User: The target is a cyclophilin TM1367-like domain-containing protein from Archaea.

Target sequence: MFKFCVEVQSMTKKENEQNVAPGKEFVFKLPSGIVVGKAKNLREFKEIVKVAPLDSVVYHAKGKHFGAWLKMLGQPQLASELGRLQINDDAIARTLVLRAVSK

Starting minibinder: QNSAFFIELKATSEDYEIAIYFLLQEKNGKKYVEFTVIIEDKDGNSFPDKVEVDVEDDIDYSEIINKDAKKLFKKVAKKLGLSDDVEIEKLLNN

The two are predicted to dock like this:
């Protein structure tokens, strides 16, 4: 028997807008190498994950590219969570990343 | 500057947790929704599924929660072998 529970997570909490140094932004790329976005802080990272081409999110998530950057940003717990993601279906990669970063 | 809302709906039982995620986006004045369903058993195994829904410009997330999410929970419950309509309705109404 399921108990139906609604939990609405709209915009992220007001969060620390700690920026990485210029030139240290996370660069979102397609597998081809085409740049589709850059993030200097966690808020921008989340916004780009929401709108970037799915291929870019899959590429970075399966490549485990987020961890080092998130550690540099001061987000080691988040880096660990994203490093443990199991993406068996590319179609949900964006949602798995967003679920982790929205906690 | 685009903005988006990430909404999570959960239903839990002794054996499973079912979560539905909506990513409500607006790009260039157009609104659209991406639906994702994730099912996890109590051992931590995941059974992801995705449903794409075309939506109108005037989408109301209350309507998504109250209508589309409940339909999606029923669809997922059926995939899990809970195909009895009585069981499905108990799962969603309790």
């Amino acid at each position: 028997m399921f108990k139906f529970c609604v939990e609405v997570q709209s915009m992220t909490k007001k969060e620390n807008e700690q920026n990485v140094a210029p030139g240290k932004e996370f660069v979102f790329k397609l597998p081809s190498g085409i740049v589709v976005g850059k993030a200097k802080n966690l808020r921008e990272f989340k916004e780009i994950v929401k709108v970037a081409p799915l291929d870019s999110v899959v590429y970075h998530a399966k490549g485990k590219h987020f961890g080092a950057w998130l550690k540099m940003l001061g987000q080691p717990q988040l880096a660990s969570e994203l490093g443990r993601l199991q993406i068996n279906d590319d179609a949900i990669a964006r949602t798995l990343v967003l679920r982790a970063v929205s906690k | 500057q685009n903005s988006a809302f990430f909404i999570e709906l959960k239903a839990t039982s002794e054996d499973y947790e079912i979560a539905i995620y909506f990513l409500l986006q607006e790009k260039n004045g157009k609104k659209y929704v991406e639906f994702t369903v994730i099912i996890e058993d109590k051992d931590g195994n995941s059974f992801p599924d995705k449903v794409e829904v075309d939506v109108e410009d005037d989408i109301d997330y209350s309507e998504i929660i109250n209508k589309d999410a409940k339909k999606l929970f029923k669809k997922v419950a059926k995939k899990l072998g809970l195909s009895d309509d009585v069981e499905i309705e108990k799962l969603l109404n309790n």

All structures and binding outcomes here are computer predictions, not measurements.

In the first round, does Lys10Ala/Ser13His gain or lose predicted affinity? The binder's Lys10 pairs backbones with target Cys5, and Ser13 rests against target Phe2.

Model: It loses predicted affinity, and no reliable pose emerges. Alanine could still pair through its backbone, so the contacts leave the cause unclear.

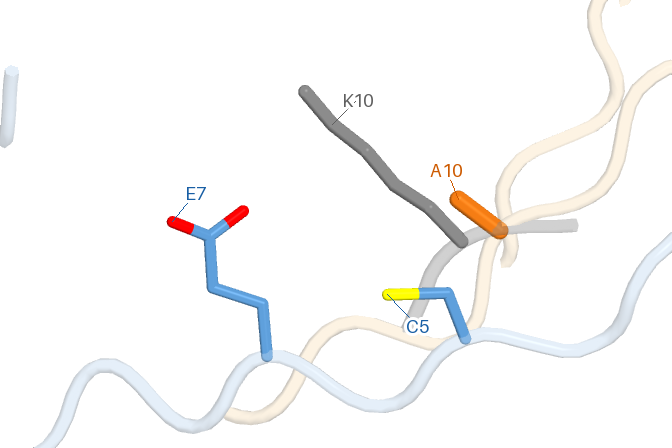
Lys10Ala near target Cys5 and Glu7, with the old side chain gray, the new one orange and target residues blue. In every panel, a dashed line is a polar contact in that particular model; some don't hold up in repeat predictions, and the text doesn't count them.

User: How does Phe5Asn/Lys10Arg/Asp49Asn/Lys50Glu affect modelled recognition? Besides Lys10's pairing, binder Lys50 touches target Ala91 and hydrogen-bonds to its backbone. The other two lack steady contacts.

Model: Modelled recognition suffers, and the pose is uncertain. Glutamate cannot donate lysine's hydrogen bond, though any of the four mutations could be responsible.

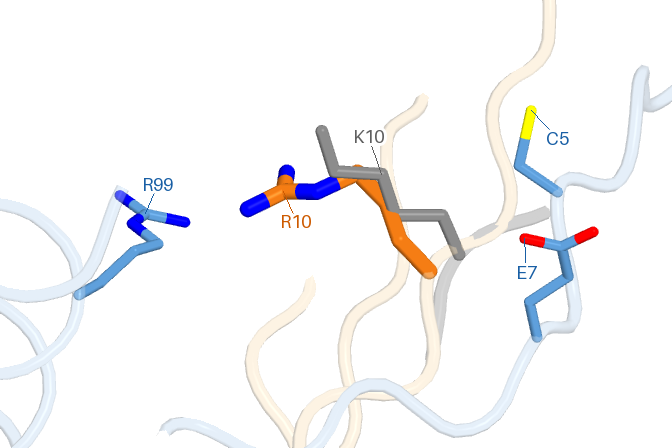
Lys10Arg with target Cys5, Glu7 and Arg99.

User: Would Phe6Leu/Ile7Val/Glu8Ser/Leu23Trp make the predicted complex more or less stable? On the target, Phe6 touches Thr95, Leu98 and Arg99, Ile7 grazes Val8 and Gln9, Glu8 hydrogen-bonds to Gln9, and Leu23 meets Lys50 and Leu98.

Model: Much less stable, with no dependable pose predicted. Shrinking one side chain beside Leu98 while enlarging another may spoil the fit against the target's helices.

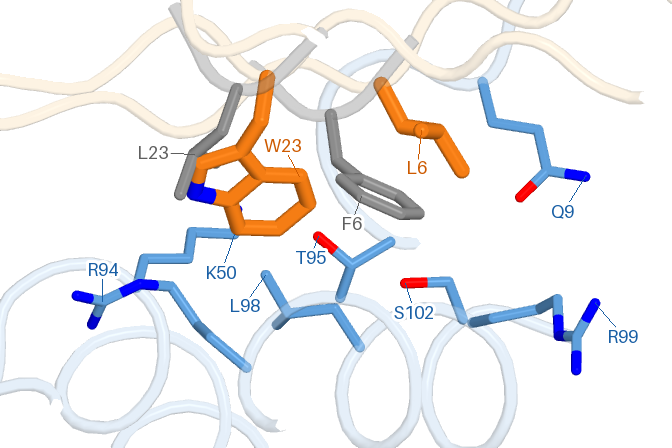
Phe6Leu and Leu23Trp overlaid on the earlier pose, near target Lys50 and Leu98.

User: What happens to predicted affinity with Phe6Met/Asn28Asp/Ile65Val/Asp85Glu? Apart from Phe6's helix contacts, there is only Ile65 brushing target Val8.

Model: It falls, and the binder has no clear placement. Lost aromatic packing is one possibility, but these mutations cannot be separated.

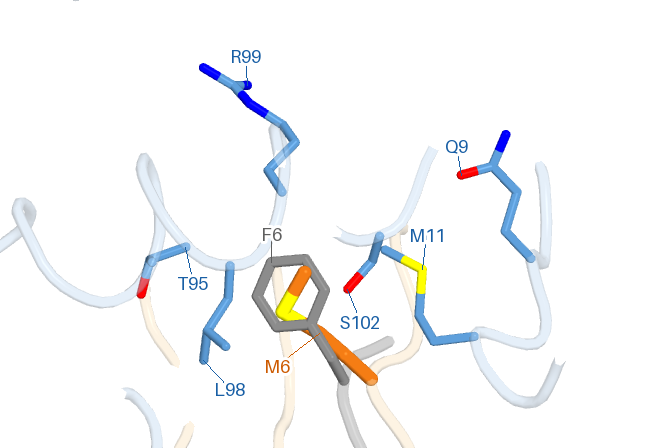
Phe6Met with target Thr95, Leu98 and Arg99.

User: How is recognition expected to respond to Leu9Tyr/Tyr21Ala? Leu9 lies against target Val6, and Tyr21 against target Thr95 and Arg99.

Model: It is expected to worsen, with the pose unresolved. Alanine removes a broad packing surface, while tyrosine may crowd Val6.

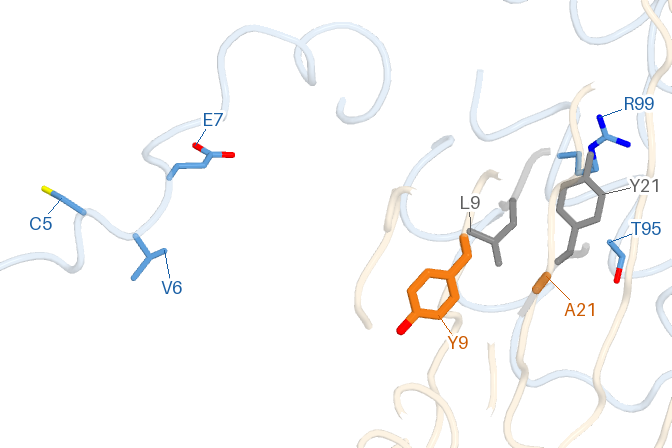
Leu9Tyr and Tyr21Ala with target Val6, Thr95 and Arg99.

User: With Phe6Asn/Ala11Asn, is the modelled complex more or less stable? Phe6 sits by target Leu98, and Ala11 touches target Phe4.

Model: It is modelled as far less stable, without a trustworthy pose. Both mutations put polar amides against hydrophobic side chains, probably a poor match.

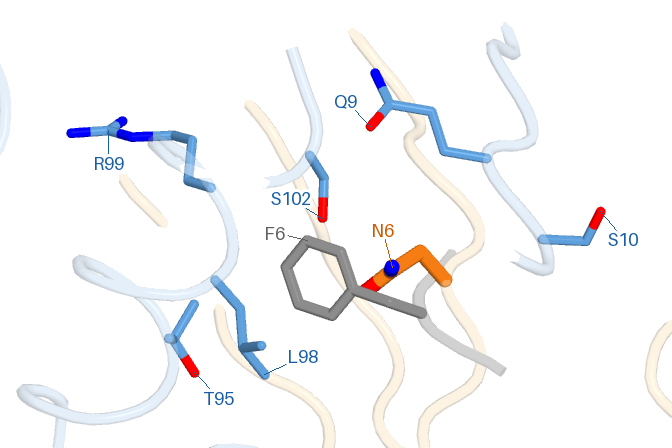
Phe6Asn overlaid on the earlier pose, near target Thr95, Leu98 and Arg99.

User: Does Glu14Ile/Lys27Trp/Lys50Val/Lys90Phe raise or lower computed affinity? Binder Lys27 contacts target Val51 and binder Lys50 bonds to target Ala91, while Glu14 and Lys90 skim target Met1 and Phe2, respectively.

Model: Computed affinity drops, and no convincing pose appears. Four extra hydrophobic side chains do not help as a group, and the contacts single out none of them.

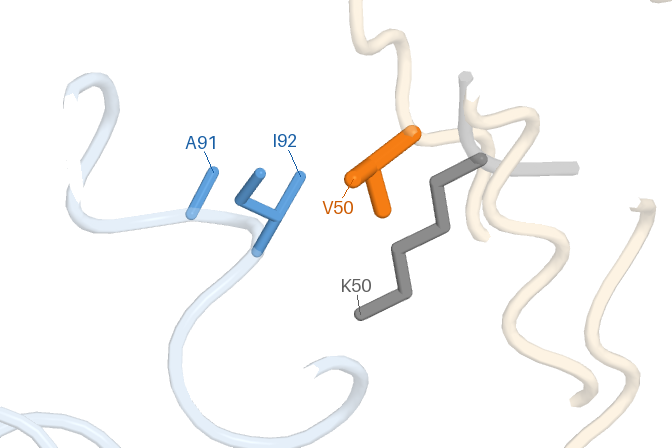
Lys50Val beside target Ala91 and Ile92.

User: What does Lys27Val/Pro48Ser do to predicted recognition? Lys27, on the binder's second strand, touches target Val51; Pro48, on its fourth, touches target Ile92.

Model: Predicted recognition improves greatly, making this the best design so far. Both new residues keep those partners, the pose shifts, and binder Asn2 also reaches Val51. A compact, uncharged valine may suit that hydrophobic spot near the target's positive Lys50.

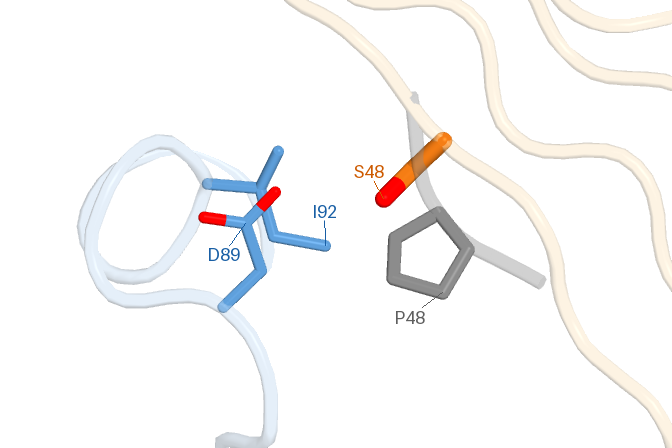
Pro48Ser with target Asp89 and Ile92.

User: If Ser48Pro restores the proline there, where serine touches target Ile92, how does predicted stability change?

Model: The complex is predicted to be about equally stable, so Ser48 stays. Proline touches Ile92 too, which points to Lys27Val as the source of the previous gain.

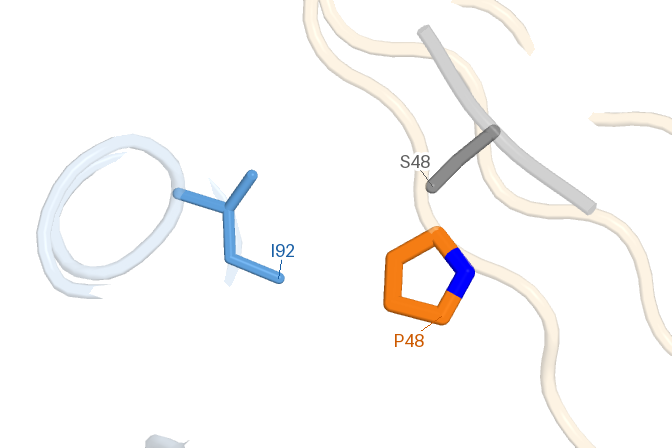
Ser48Pro beside target Ile92, with the old binder overlaid on the new pose.

User: Is Ala4Lys expected to gain or lose affinity against the best design so far? Ala4 nestles against target Lys50.

Model: It is expected to lose affinity. Lys4 finds no steady partner and Asn2 leaves Val51, although binder Ile38 picks up target Ile92. A long, positive side chain probably fits badly beside the target's lysine.

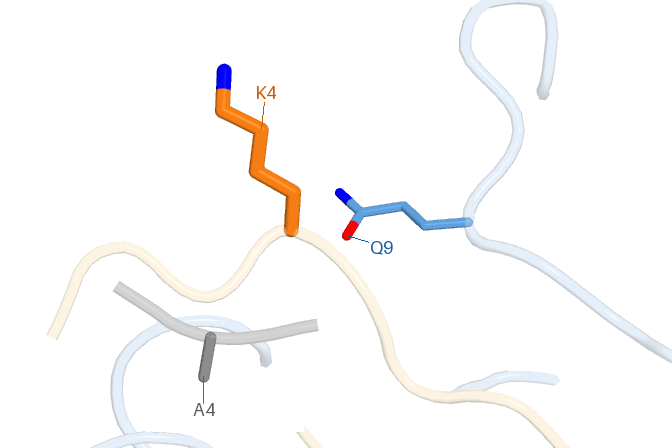
Ala4Lys and target Gln9, with the old binder overlaid on the new pose.

User: How does the binder's Lys50Met affect modelled recognition? That lysine touches target Ala91 and hydrogen-bonds to its backbone.

Model: Modelled recognition improves, so Met50 is carried forward. It keeps the Ala91 contact without the hydrogen bond. Binder Glu34 now packs against target Arg94, while binder Asp49 approaches the like-charged target Asp89. Methionine may supply lysine's reach without the cost of burying a charge; the glutamate and valine tried earlier each lack one of those qualities.

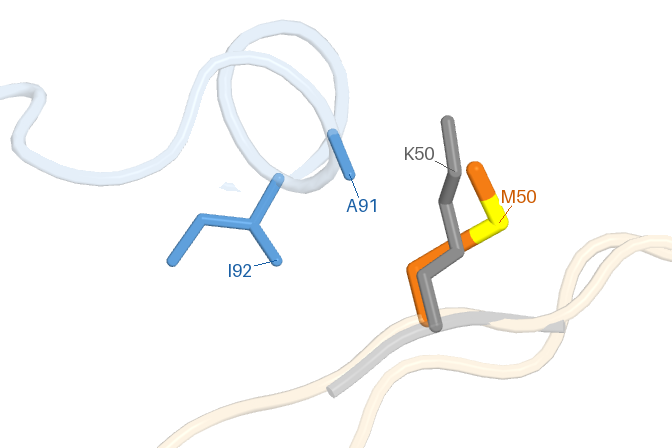
Lys50Met near target Ala91 and Ile92, with the old binder overlaid on the new pose.

User: Would Ala4Gly/Phe6Met/Glu52Ile/Lys90Glu stabilise or destabilise the predicted complex? Ala4 touches target Lys50, Phe6 now touches target Thr95 and Leu98, and the other two have no steady partners.

Model: The predicted complex is more stable, and all four join the best design so far. Gly4 only grazes the target, and Ile52 and Glu90 make no steady contact. Met6 packs against target Gln9 and Leu98 and pairs backbones with Gln9. Binder Ile18 and Ile38 gain target Phe4 and Ile92, respectively, while Leu23 loses Arg94 and Leu98.

Better strand pairing may contribute, but no mutation is isolated. Phe6Met also appeared in a losing combination, so context seems to matter.

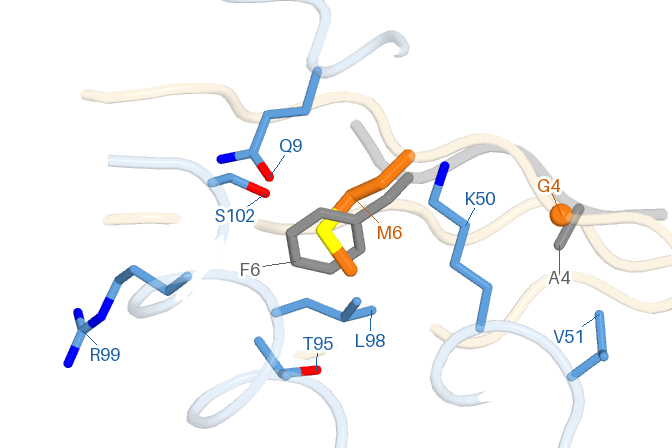
Phe6Met and Ala4Gly with target Gln9, Lys50, Val51 and Leu98.

User: Does Met6Trp gain or lose computed affinity, given methionine's contacts with target Gln9 and Leu98?

Model: Neither; computed affinity is essentially conserved, and Met6 stays. Tryptophan gives up Gln9 but spreads across target Lys50, Leu98, Arg99 and Ser102, while binder Lys10 gains target Glu7. Wider packing may offset the lost backbone bond.

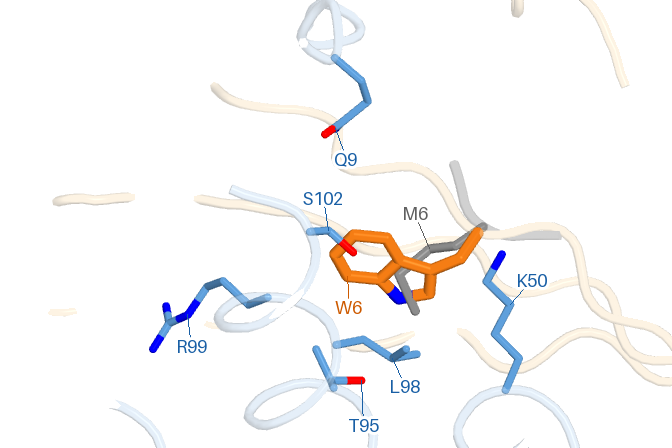
Met6Trp with target Gln9, Lys50, Leu98, Arg99 and Ser102.

User: What is the predicted effect of Phe5Tyr/Thr36Ile on recognition? Phe5 now lies against target Val8 and Ser10. Thr36 touches target Ile92 and Thr95 and hydrogen-bonds to the latter.

Model: Predicted recognition suffers badly. Tyr5 keeps only Val8, and Ile36 retains its packing but cannot make the hydrogen bond. Losing that bond may leave Thr95's polar group unsatisfied, though tyrosine's added hydroxyl could also be at fault.

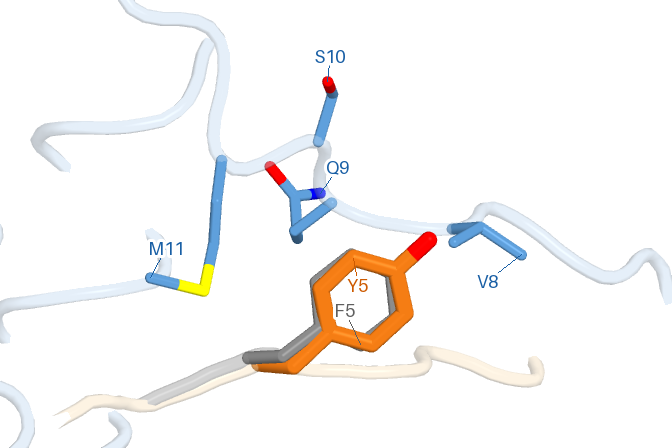
Phe5Tyr with target Val8, Gln9 and Ser10.

User: Would Phe5His/Glu34Thr/Ile38Met/Glu87Pro leave the modelled complex more or less stable? On the target, Phe5 touches Val8 and Ser10, Glu34 forms a salt bridge with Arg94, Ile38 meets Ile92, and Glu87 skims the first three residues.

Model: The modelled complex is much less stable, and its pose is uncertain. Threonine cannot keep the salt bridge and histidine is more polar than phenylalanine, so several losses may add up.

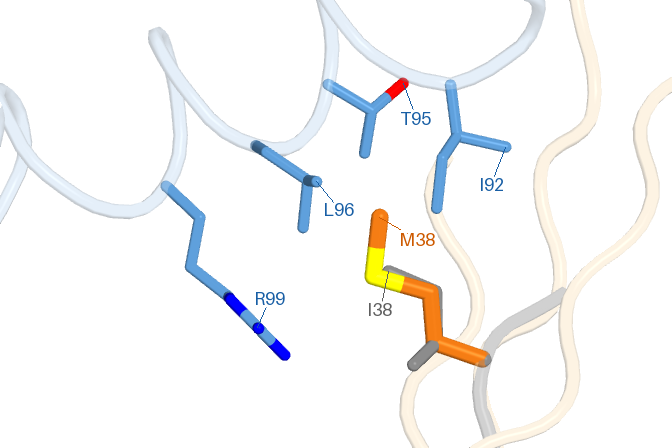
Ile38Met overlaid on the earlier pose, near target Ile92, Thr95 and Leu96.

User: Which way does Asp49Phe move predicted affinity? Asp49, on the fourth strand, only brushes target Ile92.

Model: Predicted affinity falls sharply, leaving no reliable pose. So faint a contact does not explain this; the bulky ring may disturb the strand or its neighbours at the interface.

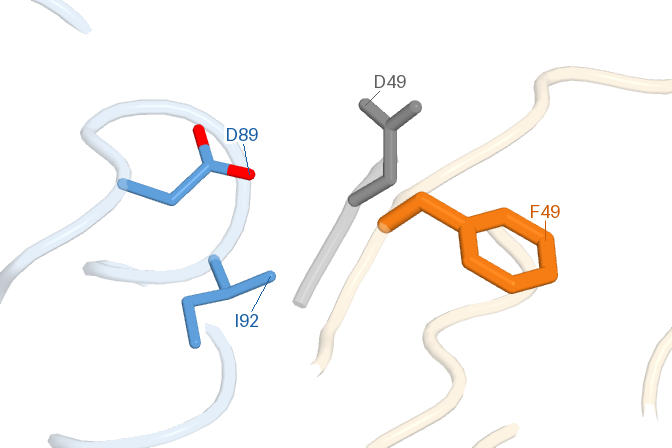
Asp49Phe near target Asp89 and Ile92.

User: How does computed recognition respond to Tyr21Asp/Leu23Lys/Glu34Met/Leu92Met? Tyr21 touches target Thr95 and Arg99, Leu23 touches target Lys50, and Glu34 pairs with target Arg94. Leu92 has no steady contact.

Model: Computed recognition is far poorer, with no settled pose. Removing an aromatic ring and a salt bridge while placing lysine beside lysine plausibly undermines the grip on the helices.

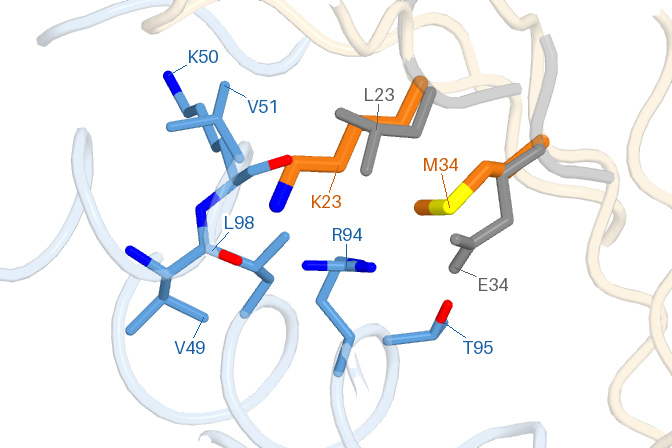
Leu23Lys and Glu34Met overlaid on the earlier pose, near target Lys50, Arg94 and Leu98.

User: Which design is best overall, and what does this target want from a binder?

Model: The best carries Ala4Gly/Phe6Met/Lys27Val/Pro48Ser/Lys50Met/Glu52Ile/Lys90Glu. It has a confidently modelled interface and is predicted to bind far better than the start.

Final minibinder: QNSGFMIELKATSEDYEIAIYFLLQEVNGKKYVEFTVIIEDKDGNSFSDMVIVDVEDDIDYSEIINKDAKKLFKKVAKKLGLSDDVEIEELLNN

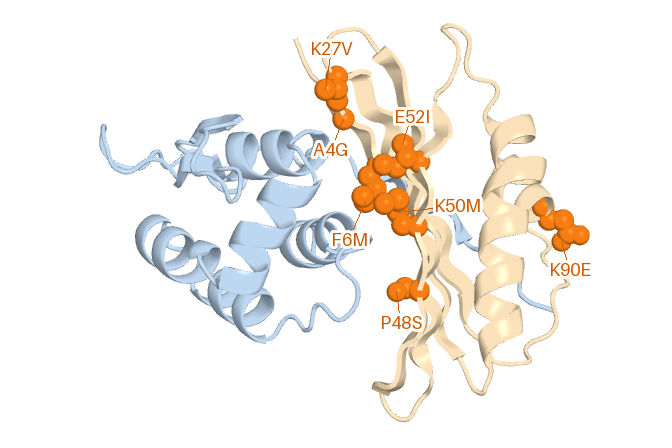
The final complex, with the target pale blue, the binder pale orange and changed side chains as orange spheres.

The predictions favor a binder strand that pairs with the target's, through residues 6, 8 and 10 opposite target Gln9, Glu7 and Cys5. Hydrophobic Phe5, Leu9, Ala11, Ile18 and Ile20 cover target Val8, Val6, Phe4 and Phe2. Position 6 accepts methionine or tryptophan against target Leu98.

Along the target's helices, they favor keeping binder Glu34 and Glu40 opposite Arg94 and Arg99, Tyr21 and hydrogen-bonding Thr36 against Thr95, Ile38 against Ile92, and Leu23 and Gln25 against Lys50. These preferences rest on contacts and combined mutations.

The clearest predicted gains come from replacing binder lysines with valine at 27 and methionine at 50, although Val27 has no steady contact in the final model. Position 48 takes serine or proline. The predictions favor keeping position 4 small, and avoiding lysine there, phenylalanine at 49, and combinations that strip away the aromatic packing, salt bridge or hydrogen bond at target Arg94 and Thr95.